Target, ribosomal RNA large subunit methyltransferase H from Gammaproteobacteria (possibly one domain of it): MILNHYGIEQKVIKLNLIYIKNSKTKYIKEFENDLITRIKRLIEIKTIPLSHKKKFSSNKELINHEGELFMKELKDIDIFYCFDKEGEKFNSENFSKLIFSQNKTIHLIIGGAFGISADVKTKAKKLISFSDMEFSHEIFRIMLLEQIYRAQCIFTNHPYHQN

Starting antibody Fv: VH: QVQLVQSGAEVKKPGASVKVSCKASGYTFTDADMHWVRQAPGQRLEWMGWIRLGSGYTRYSQKFQDRVTITRDTSTTTAYMELSSLRSEDTAVYYCALNPYSYYTLAFQIWGQGTMVTVSS VL: DIVMTQSPDSLAVSLGERATINCKSSQSLYDDLQEKNYLAWYQQKPGQPPNLLIYWASTRASGVPDRFSGSGSGTDFTLTISSLQAEDVAVYYCHQSYTVEDTFGGGTKVEIK

The site is largely helical, taking in the target's stretch from Lys29 to Leu42 and helix residues between Arg141 and Thr156. Strand residues such as Tyr19, Glu44 and Thr47 and several loops complete it. Antibody residues are marked VH or VL and numbered sequentially along each chain; all other residues belong to the target.

Every structure and binding effect described here is computed, and none has been measured. The starting design has no reliable predicted placement on the target.

## VH position 99

What does a positive charge do in CDR-H3? VH N99K replaces an asparagine whose contacts are unknown, since the starting design is not firmly placed. The variant ranks worse than the start. Its own placement is uncertain too, so no contact explains the result.

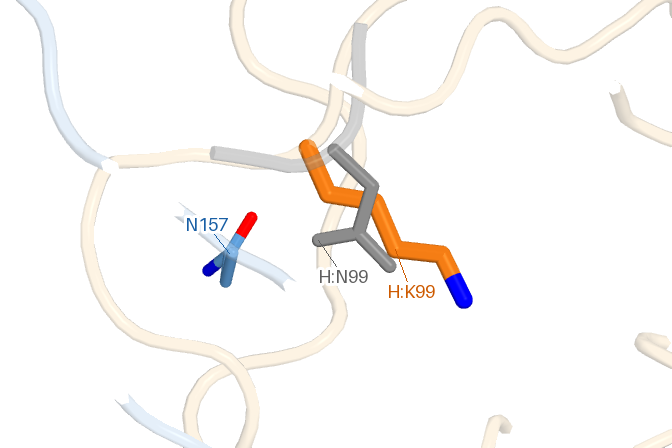
VH N99K near target Asn157, with the old binder laid onto the new pose, the old side chain gray, the new one orange and the target blue. In every panel, a dashed line is a polar contact in that particular model; only those that persist from model to model count as bonds in the text.

## VL position 100

How does arginine fare in CDR-L3? VL V100R exchanges a small branched valine, with no established partners, for a long cation. Predicted affinity falls. The model still cannot settle on a binding position, leaving size and charge both as possible causes.

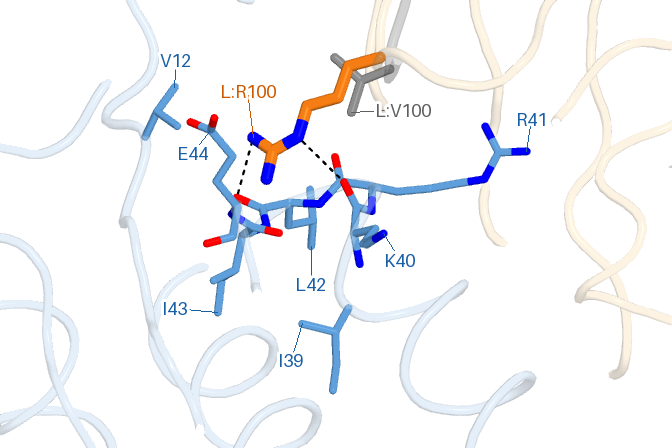
VL V100R with target Val12, Lys40, Leu42 and Glu44, the old binder laid onto the new pose.

## VL position 33

What happens when a CDR-L1 leucine turns polar? VL L33Q puts an amide in place of a hydrophobic side chain whose contacts are undefined. It scores below the starting design. No dependable pose emerges, so the idea that nonpolar character matters here is only a guess.

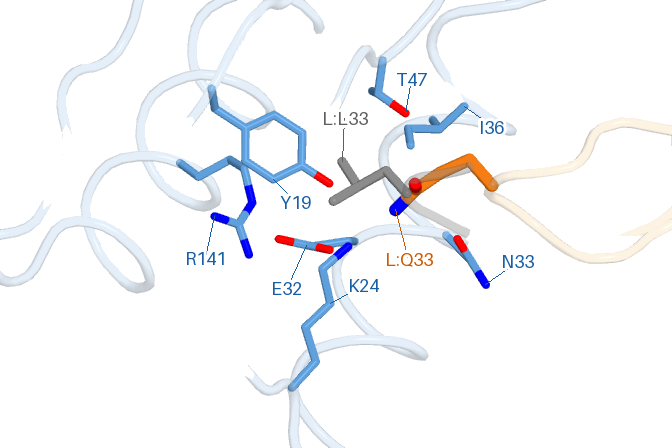
VL L33Q among target Tyr19, Lys24, Glu32, Ile36, Thr47 and Arg141.

## VL position 38

Does the hydroxyl of this CDR-L1 tyrosine matter? VL Y38F keeps the ring and removes that group, which has no known partner in the starting design. The substitution is predicted to weaken binding. The hydroxyl may be useful, but the variant's placement is too doubtful to show how.

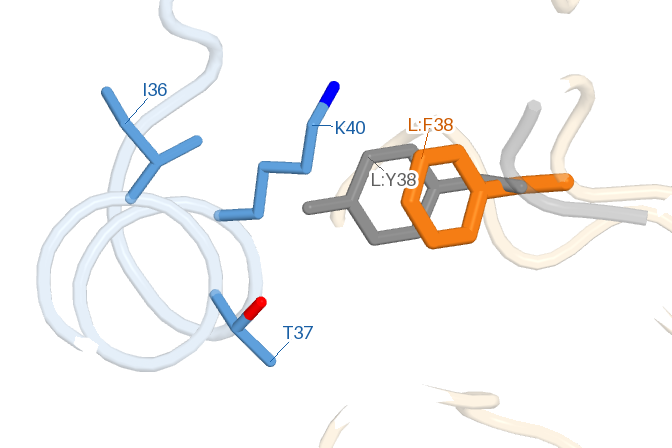
VL Y38F beside target Ile36, Thr37 and Lys40.

## VH position 106

How does an acid do in place of a CDR-H3 leucine? VH L106E adds a negative charge where the old side chain has no assignable contacts. This variant ranks worse than the start. With the complex still unresolved, there is no structural explanation.

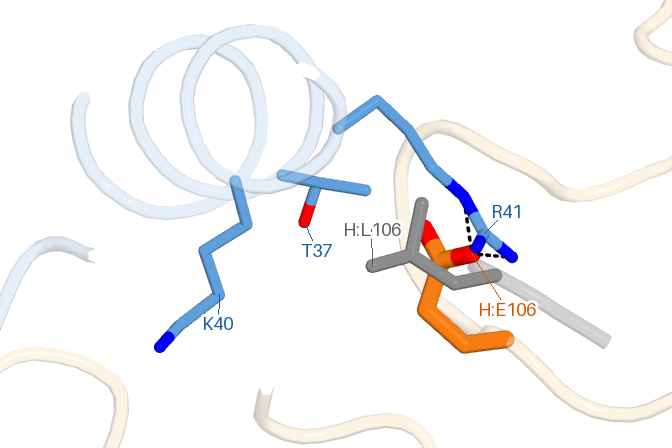
VH L106E with target Thr37, Lys40 and Arg41.

## VH position 106 with a ring

What about an aromatic residue there? VH L106Y swaps the same leucine, its partners still unknown, for a bulkier tyrosine. Predicted affinity drops, and the pose remains uncertain. Since leucine outranks both glutamate and tyrosine, a medium-sized aliphatic side chain may suit the position.

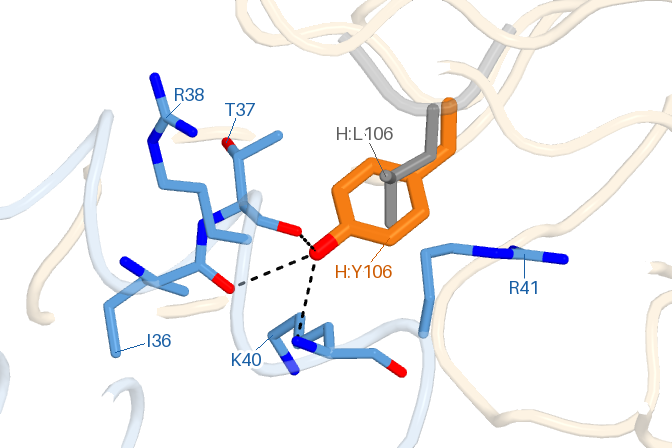
VH L106Y near target Ile36, Thr37, Arg38, Lys40 and Arg41.

## VH position 57

What does trading a ring for a charge do in CDR-H2? VH Y57R replaces a tyrosine that has no defined contacts. It scores below the start, which remains the best design so far. The variant is not reliably docked either, so the cause is unclear.

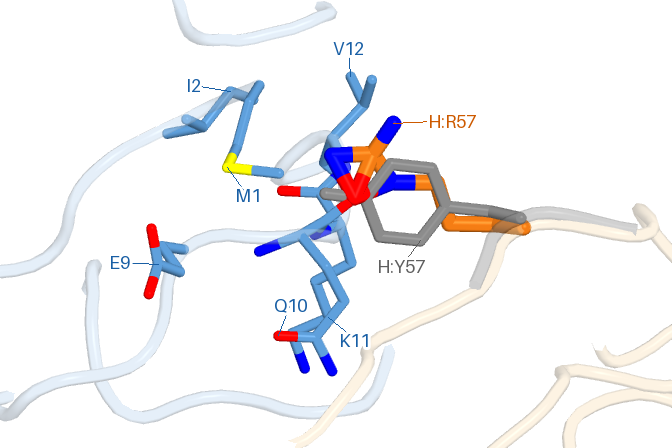
VH Y57R near target Met1, Ile2, Gln10, Lys11 and Val12, with the old binder laid onto the new pose.

## VL position 31

What difference does a longer acid make in CDR-L1? VL D31E adds a methylene to an aspartate with no established partners. The variant ranks far better and becomes the best design so far.

The antibody now takes a well-defined position. VL Glu31 lies against Ile36, Lys40 and Thr47, forming a salt bridge with Lys40 and a hydrogen bond to Thr47. The charge is unchanged, so the gain probably comes from reach: glutamate can span the gap to the target's helix and neighboring strand.

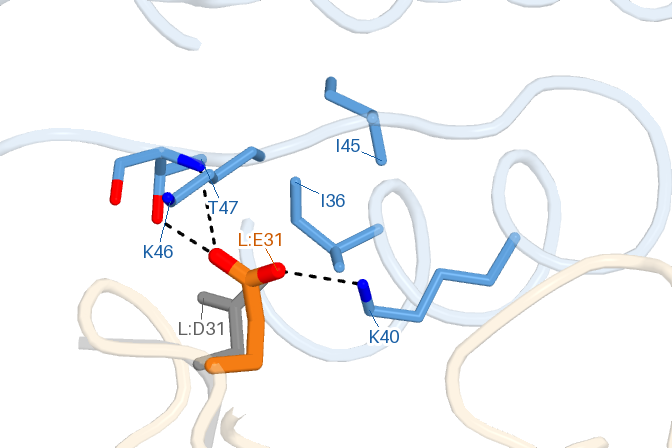
VL D31E with target Ile36, Lys40, Ile45, Lys46 and Thr47.

## VL position 33 with a shorter chain

How does valine compare with leucine here? VL L33V shortens a residue that, in the best design so far, nestles among Tyr19, Glu32, Ile36, Thr47 and Arg141, while its backbone hydrogen-bonds to Lys24 and Thr47. Predicted affinity falls sharply.

The defined pose disappears. Valine is probably too short to fill this pocket. Taken with the earlier glutamine result, that suggests the position needs both length and hydrophobicity.

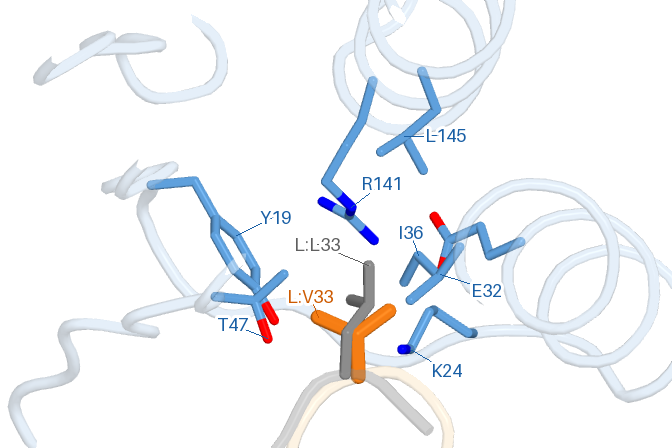
VL L33V among target Tyr19, Lys24, Glu32, Ile36, Thr47, Arg141 and Leu145.

## VL position 98

What does a different ring do in CDR-L3? VL Y98H replaces a tyrosine resting against Lys40 with a smaller, more polar imidazole. The variant scores far below the best design so far, and its placement becomes unreliable. Tyrosine's broad face plausibly supports the lysine's long side chain better than histidine can.

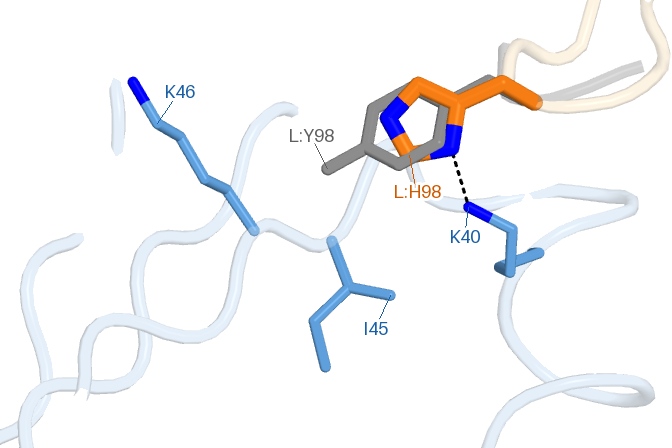
VL Y98H beside target Lys40, Ile45 and Lys46.

## VL position 100 with a ring

What does more bulk do at this CDR-L3 position? VL V100Y enlarges a valine that sits against Val12, Leu42 and Glu44. It is predicted to weaken binding greatly, and the model loses its firm pose. Arginine also ranked worse here, so the space seems to suit a compact side chain.

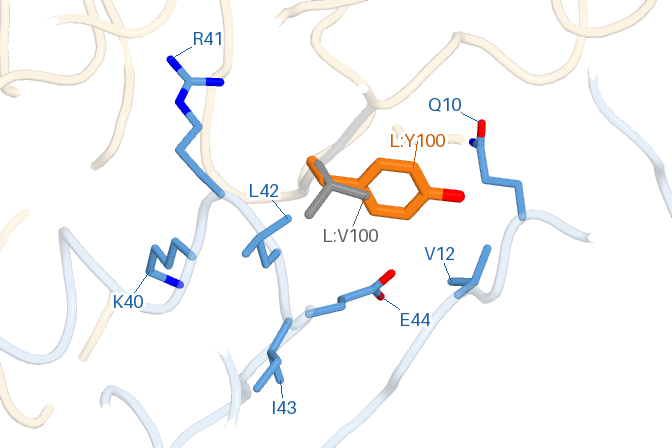
VL V100Y with target Gln10, Val12, Lys40, Leu42 and Glu44.

## VL position 38 with a charge

How does arginine compare with tyrosine in CDR-L1? VL Y38R removes a ring that leans on Lys40. The variant ranks far worse, with no trustworthy placement. A cation beside Lys40 may be repelled. That cannot account for the earlier phenylalanine result, so tyrosine's ring and hydroxyl may both contribute.

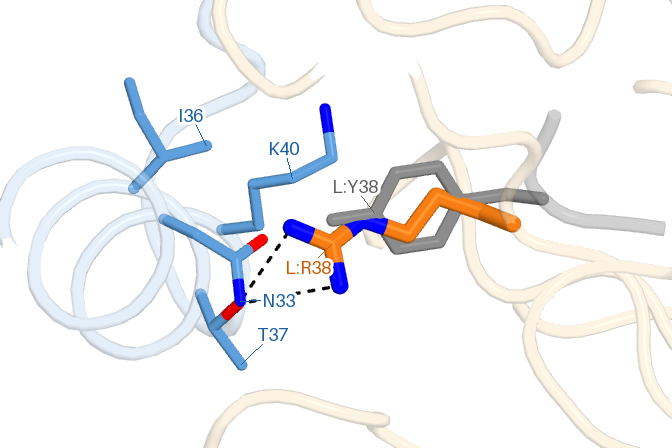
VL Y38R near target Asn33, Ile36, Thr37 and Lys40.

## VH position 104

What happens when a CDR-H3 ring gives way to a small amide? VH Y104N replaces a tyrosine that only grazes Thr37. Predicted affinity rises steeply, and the substitution joins VL D31E in the best design so far.

VH Asn104 hydrogen-bonds to both the side chain and the backbone of Asp34 and sits against Thr37. Elsewhere, VH Asp33 gains a salt bridge with Arg41, and VH Ser55 a hydrogen bond to the Thr156 backbone. Some changes look less favorable: VH Arg52 comes close to the like-charged Arg41, VH His35 loses contact with Arg41, and VH Trp50 with Arg41 and Leu42. The small amide probably fits the polar helix surface better and lets VH reseat itself.

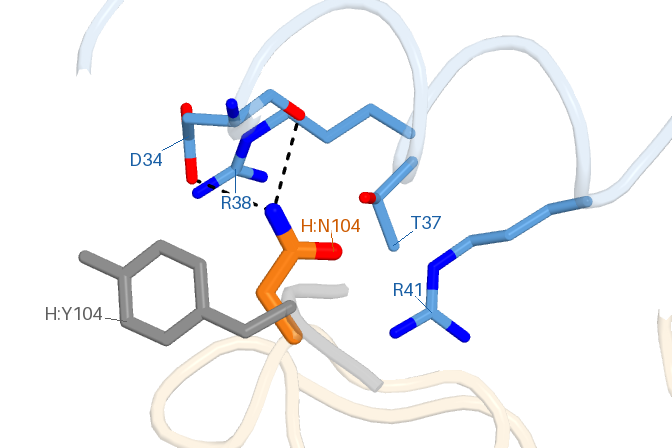
VH Y104N with target Asp34, Thr37, Arg38 and Arg41, the old binder laid onto the new pose.

## VH position 105

What does an amide do at the adjacent position? VH T105N changes a threonine that just brushes Thr37. The variant ranks about the same and is not carried forward.

VH Asn105 makes only glancing contact with Thr37 and Arg41. VH Asn104 now rests against Asp34 but loses its hydrogen bond to that residue's backbone and its contact with Thr37, while VL Tyr38 loses a hydrogen bond to Thr37. Position 105 seems peripheral, and these shifts have little net effect.

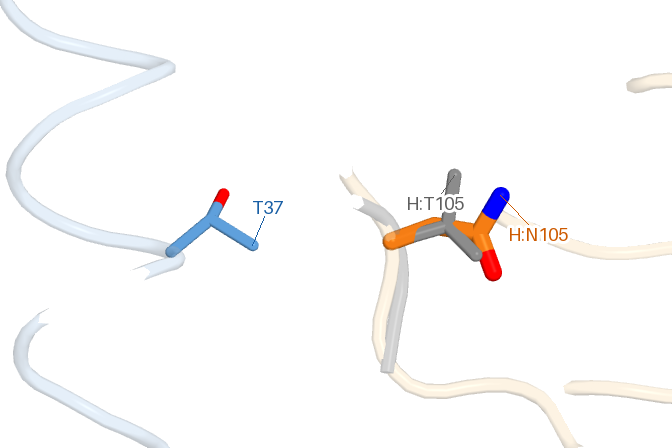
VH T105N beside target Thr37.

## VL position 98 with a charge

How does a long cation do at this CDR-L3 position? VL Y98R replaces the tyrosine lying against Lys40. It scores far below the best design so far.

VL Arg98 hydrogen-bonds to the Ile45 backbone but brings its charge close to Lys40. VH Asp33 loses its salt bridge with Arg41 and VH Tyr101 its contact there, although VH His35 and VH Trp50 regain theirs. Repulsion may contribute, but histidine also fared badly, so loss of the tyrosine ring is the likely shared cause.

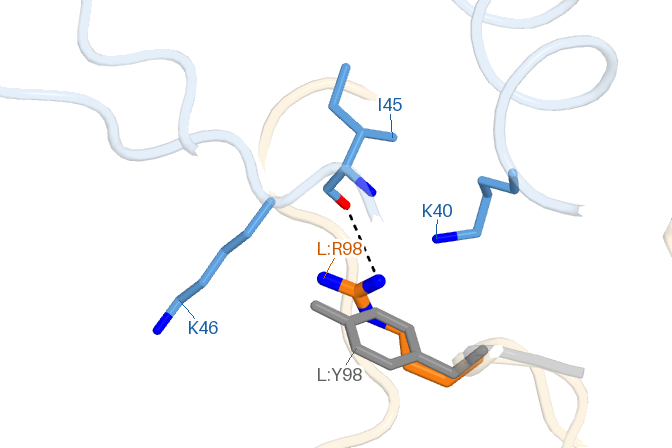
VL Y98R with target Lys40, Ile45 and Lys46.

## VL position 32

What does lengthening this CDR-L1 acid do? VL D32E alters an aspartate that hydrogen-bonds to Tyr19, forms a salt bridge with Lys21 and touches Pro49. The substitution is predicted to strengthen binding and is kept in the best design so far.

VL Glu32 retains only the Pro49 contact. VL Glu31 gives up its Lys40 salt bridge and its contact with Lys46 but settles against Ile36. The VL Tyr98 backbone gains a hydrogen bond to Lys40, and VH Ser55 meets Asn157. The local contacts do not explain the improvement; a small shift of the whole interface might.

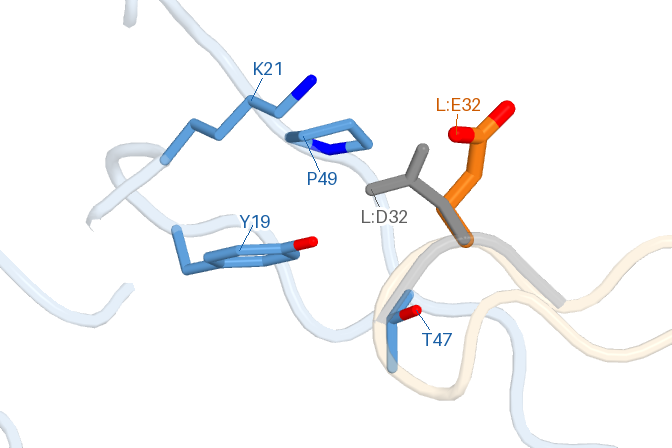
VL D32E with target Tyr19, Lys21, Thr47 and Pro49.

## VH position 30

What does a hydrophobic side chain do in CDR-H1? VH T30L replaces a threonine that has no lasting contact with the target. The variant ranks worse and is set aside.

VH Leu30 does not engage the target either, while VH Arg52 loses its hydrogen bond to Gln152. The effect is probably indirect, perhaps through the shape of the neighboring loops.

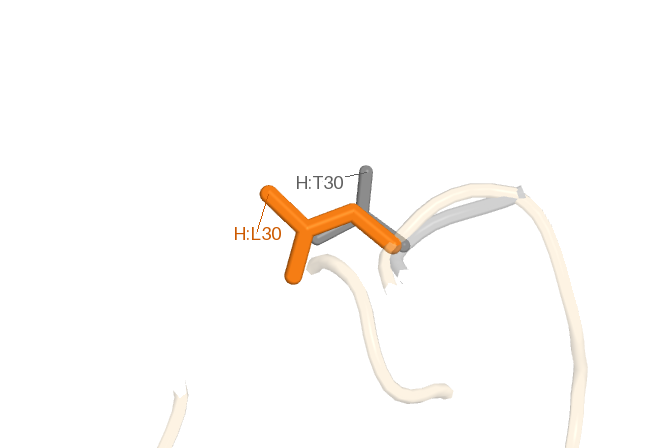
VH T30L, with no target residue close enough to be drawn.

## The resulting design

The best design overall carries VL D31E + VL D32E + VH Y104N. It ranks far better than the start and has a confidently predicted interface.

Final sequence: VH: QVQLVQSGAEVKKPGASVKVSCKASGYTFTDADMHWVRQAPGQRLEWMGWIRLGSGYTRYSQKFQDRVTITRDTSTTTAYMELSSLRSEDTAVYYCALNPYSYNTLAFQIWGQGTMVTVSS VL: DIVMTQSPDSLAVSLGERATINCKSSQSLYEELQEKNYLAWYQQKPGQPPNLLIYWASTRASGVPDRFSGSGSGTDFTLTISSLQAEDVAVYYCHQSYTVEDTFGGGTKVEIK

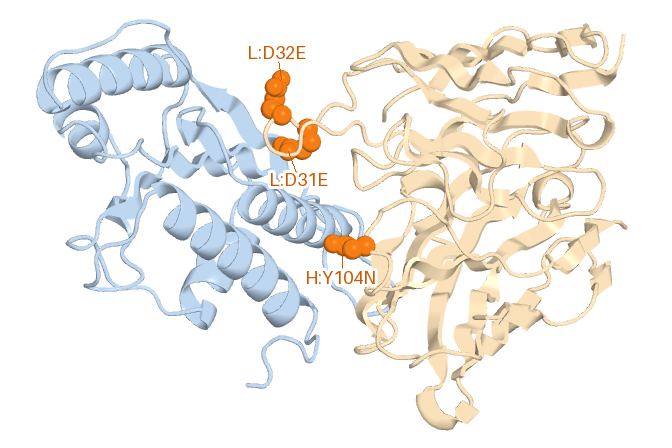
The whole final complex, with the target pale blue, the binder pale orange and the side chains that differ from the start as orange spheres.

## What does this target want from a binder?

The predictions favor a binder that grips the helix from Asn33 to Leu42 with both chains. In CDR-L1, they favor glutamate at VL 31, long enough to touch Ile36 and hydrogen-bond to Thr47; its Lys40 salt bridge appears dispensable. Glutamate is also preferred at VL 32, for less clear reasons. VL 33 suits leucine, which fills the pocket around Tyr19 and Ile36. Tyrosines at VL 38 and VL 98 flank Lys40, with the former hydrogen-bonding to Thr37, and a compact valine at VL 100 fits against Val12 and Leu42.

In CDR-H3, the predictions favor a small amide at VH 104 to hydrogen-bond with Asp34, and leucine at VH 106 against Thr37, Lys40 and Arg41. Target Arg41 is met by a hydrogen bond from VH Asn99 and a salt bridge from VH Asp33, while VH Tyr57 covers Leu42, Phe155 and Thr156. The preferences at VH 57, 99 and 106 are less certain, since they come from comparisons without a settled pose, and VH Asp33 was never varied.

The predictions argue against new positive charges near Lys40 and Arg41, large side chains at VL 100, shorter or polar ones at VL 33, and a tyrosine at VH 104. They also disfavor replacing the tyrosines beside Lys40, or putting leucine at VH 30, where it finds nothing on the target to touch.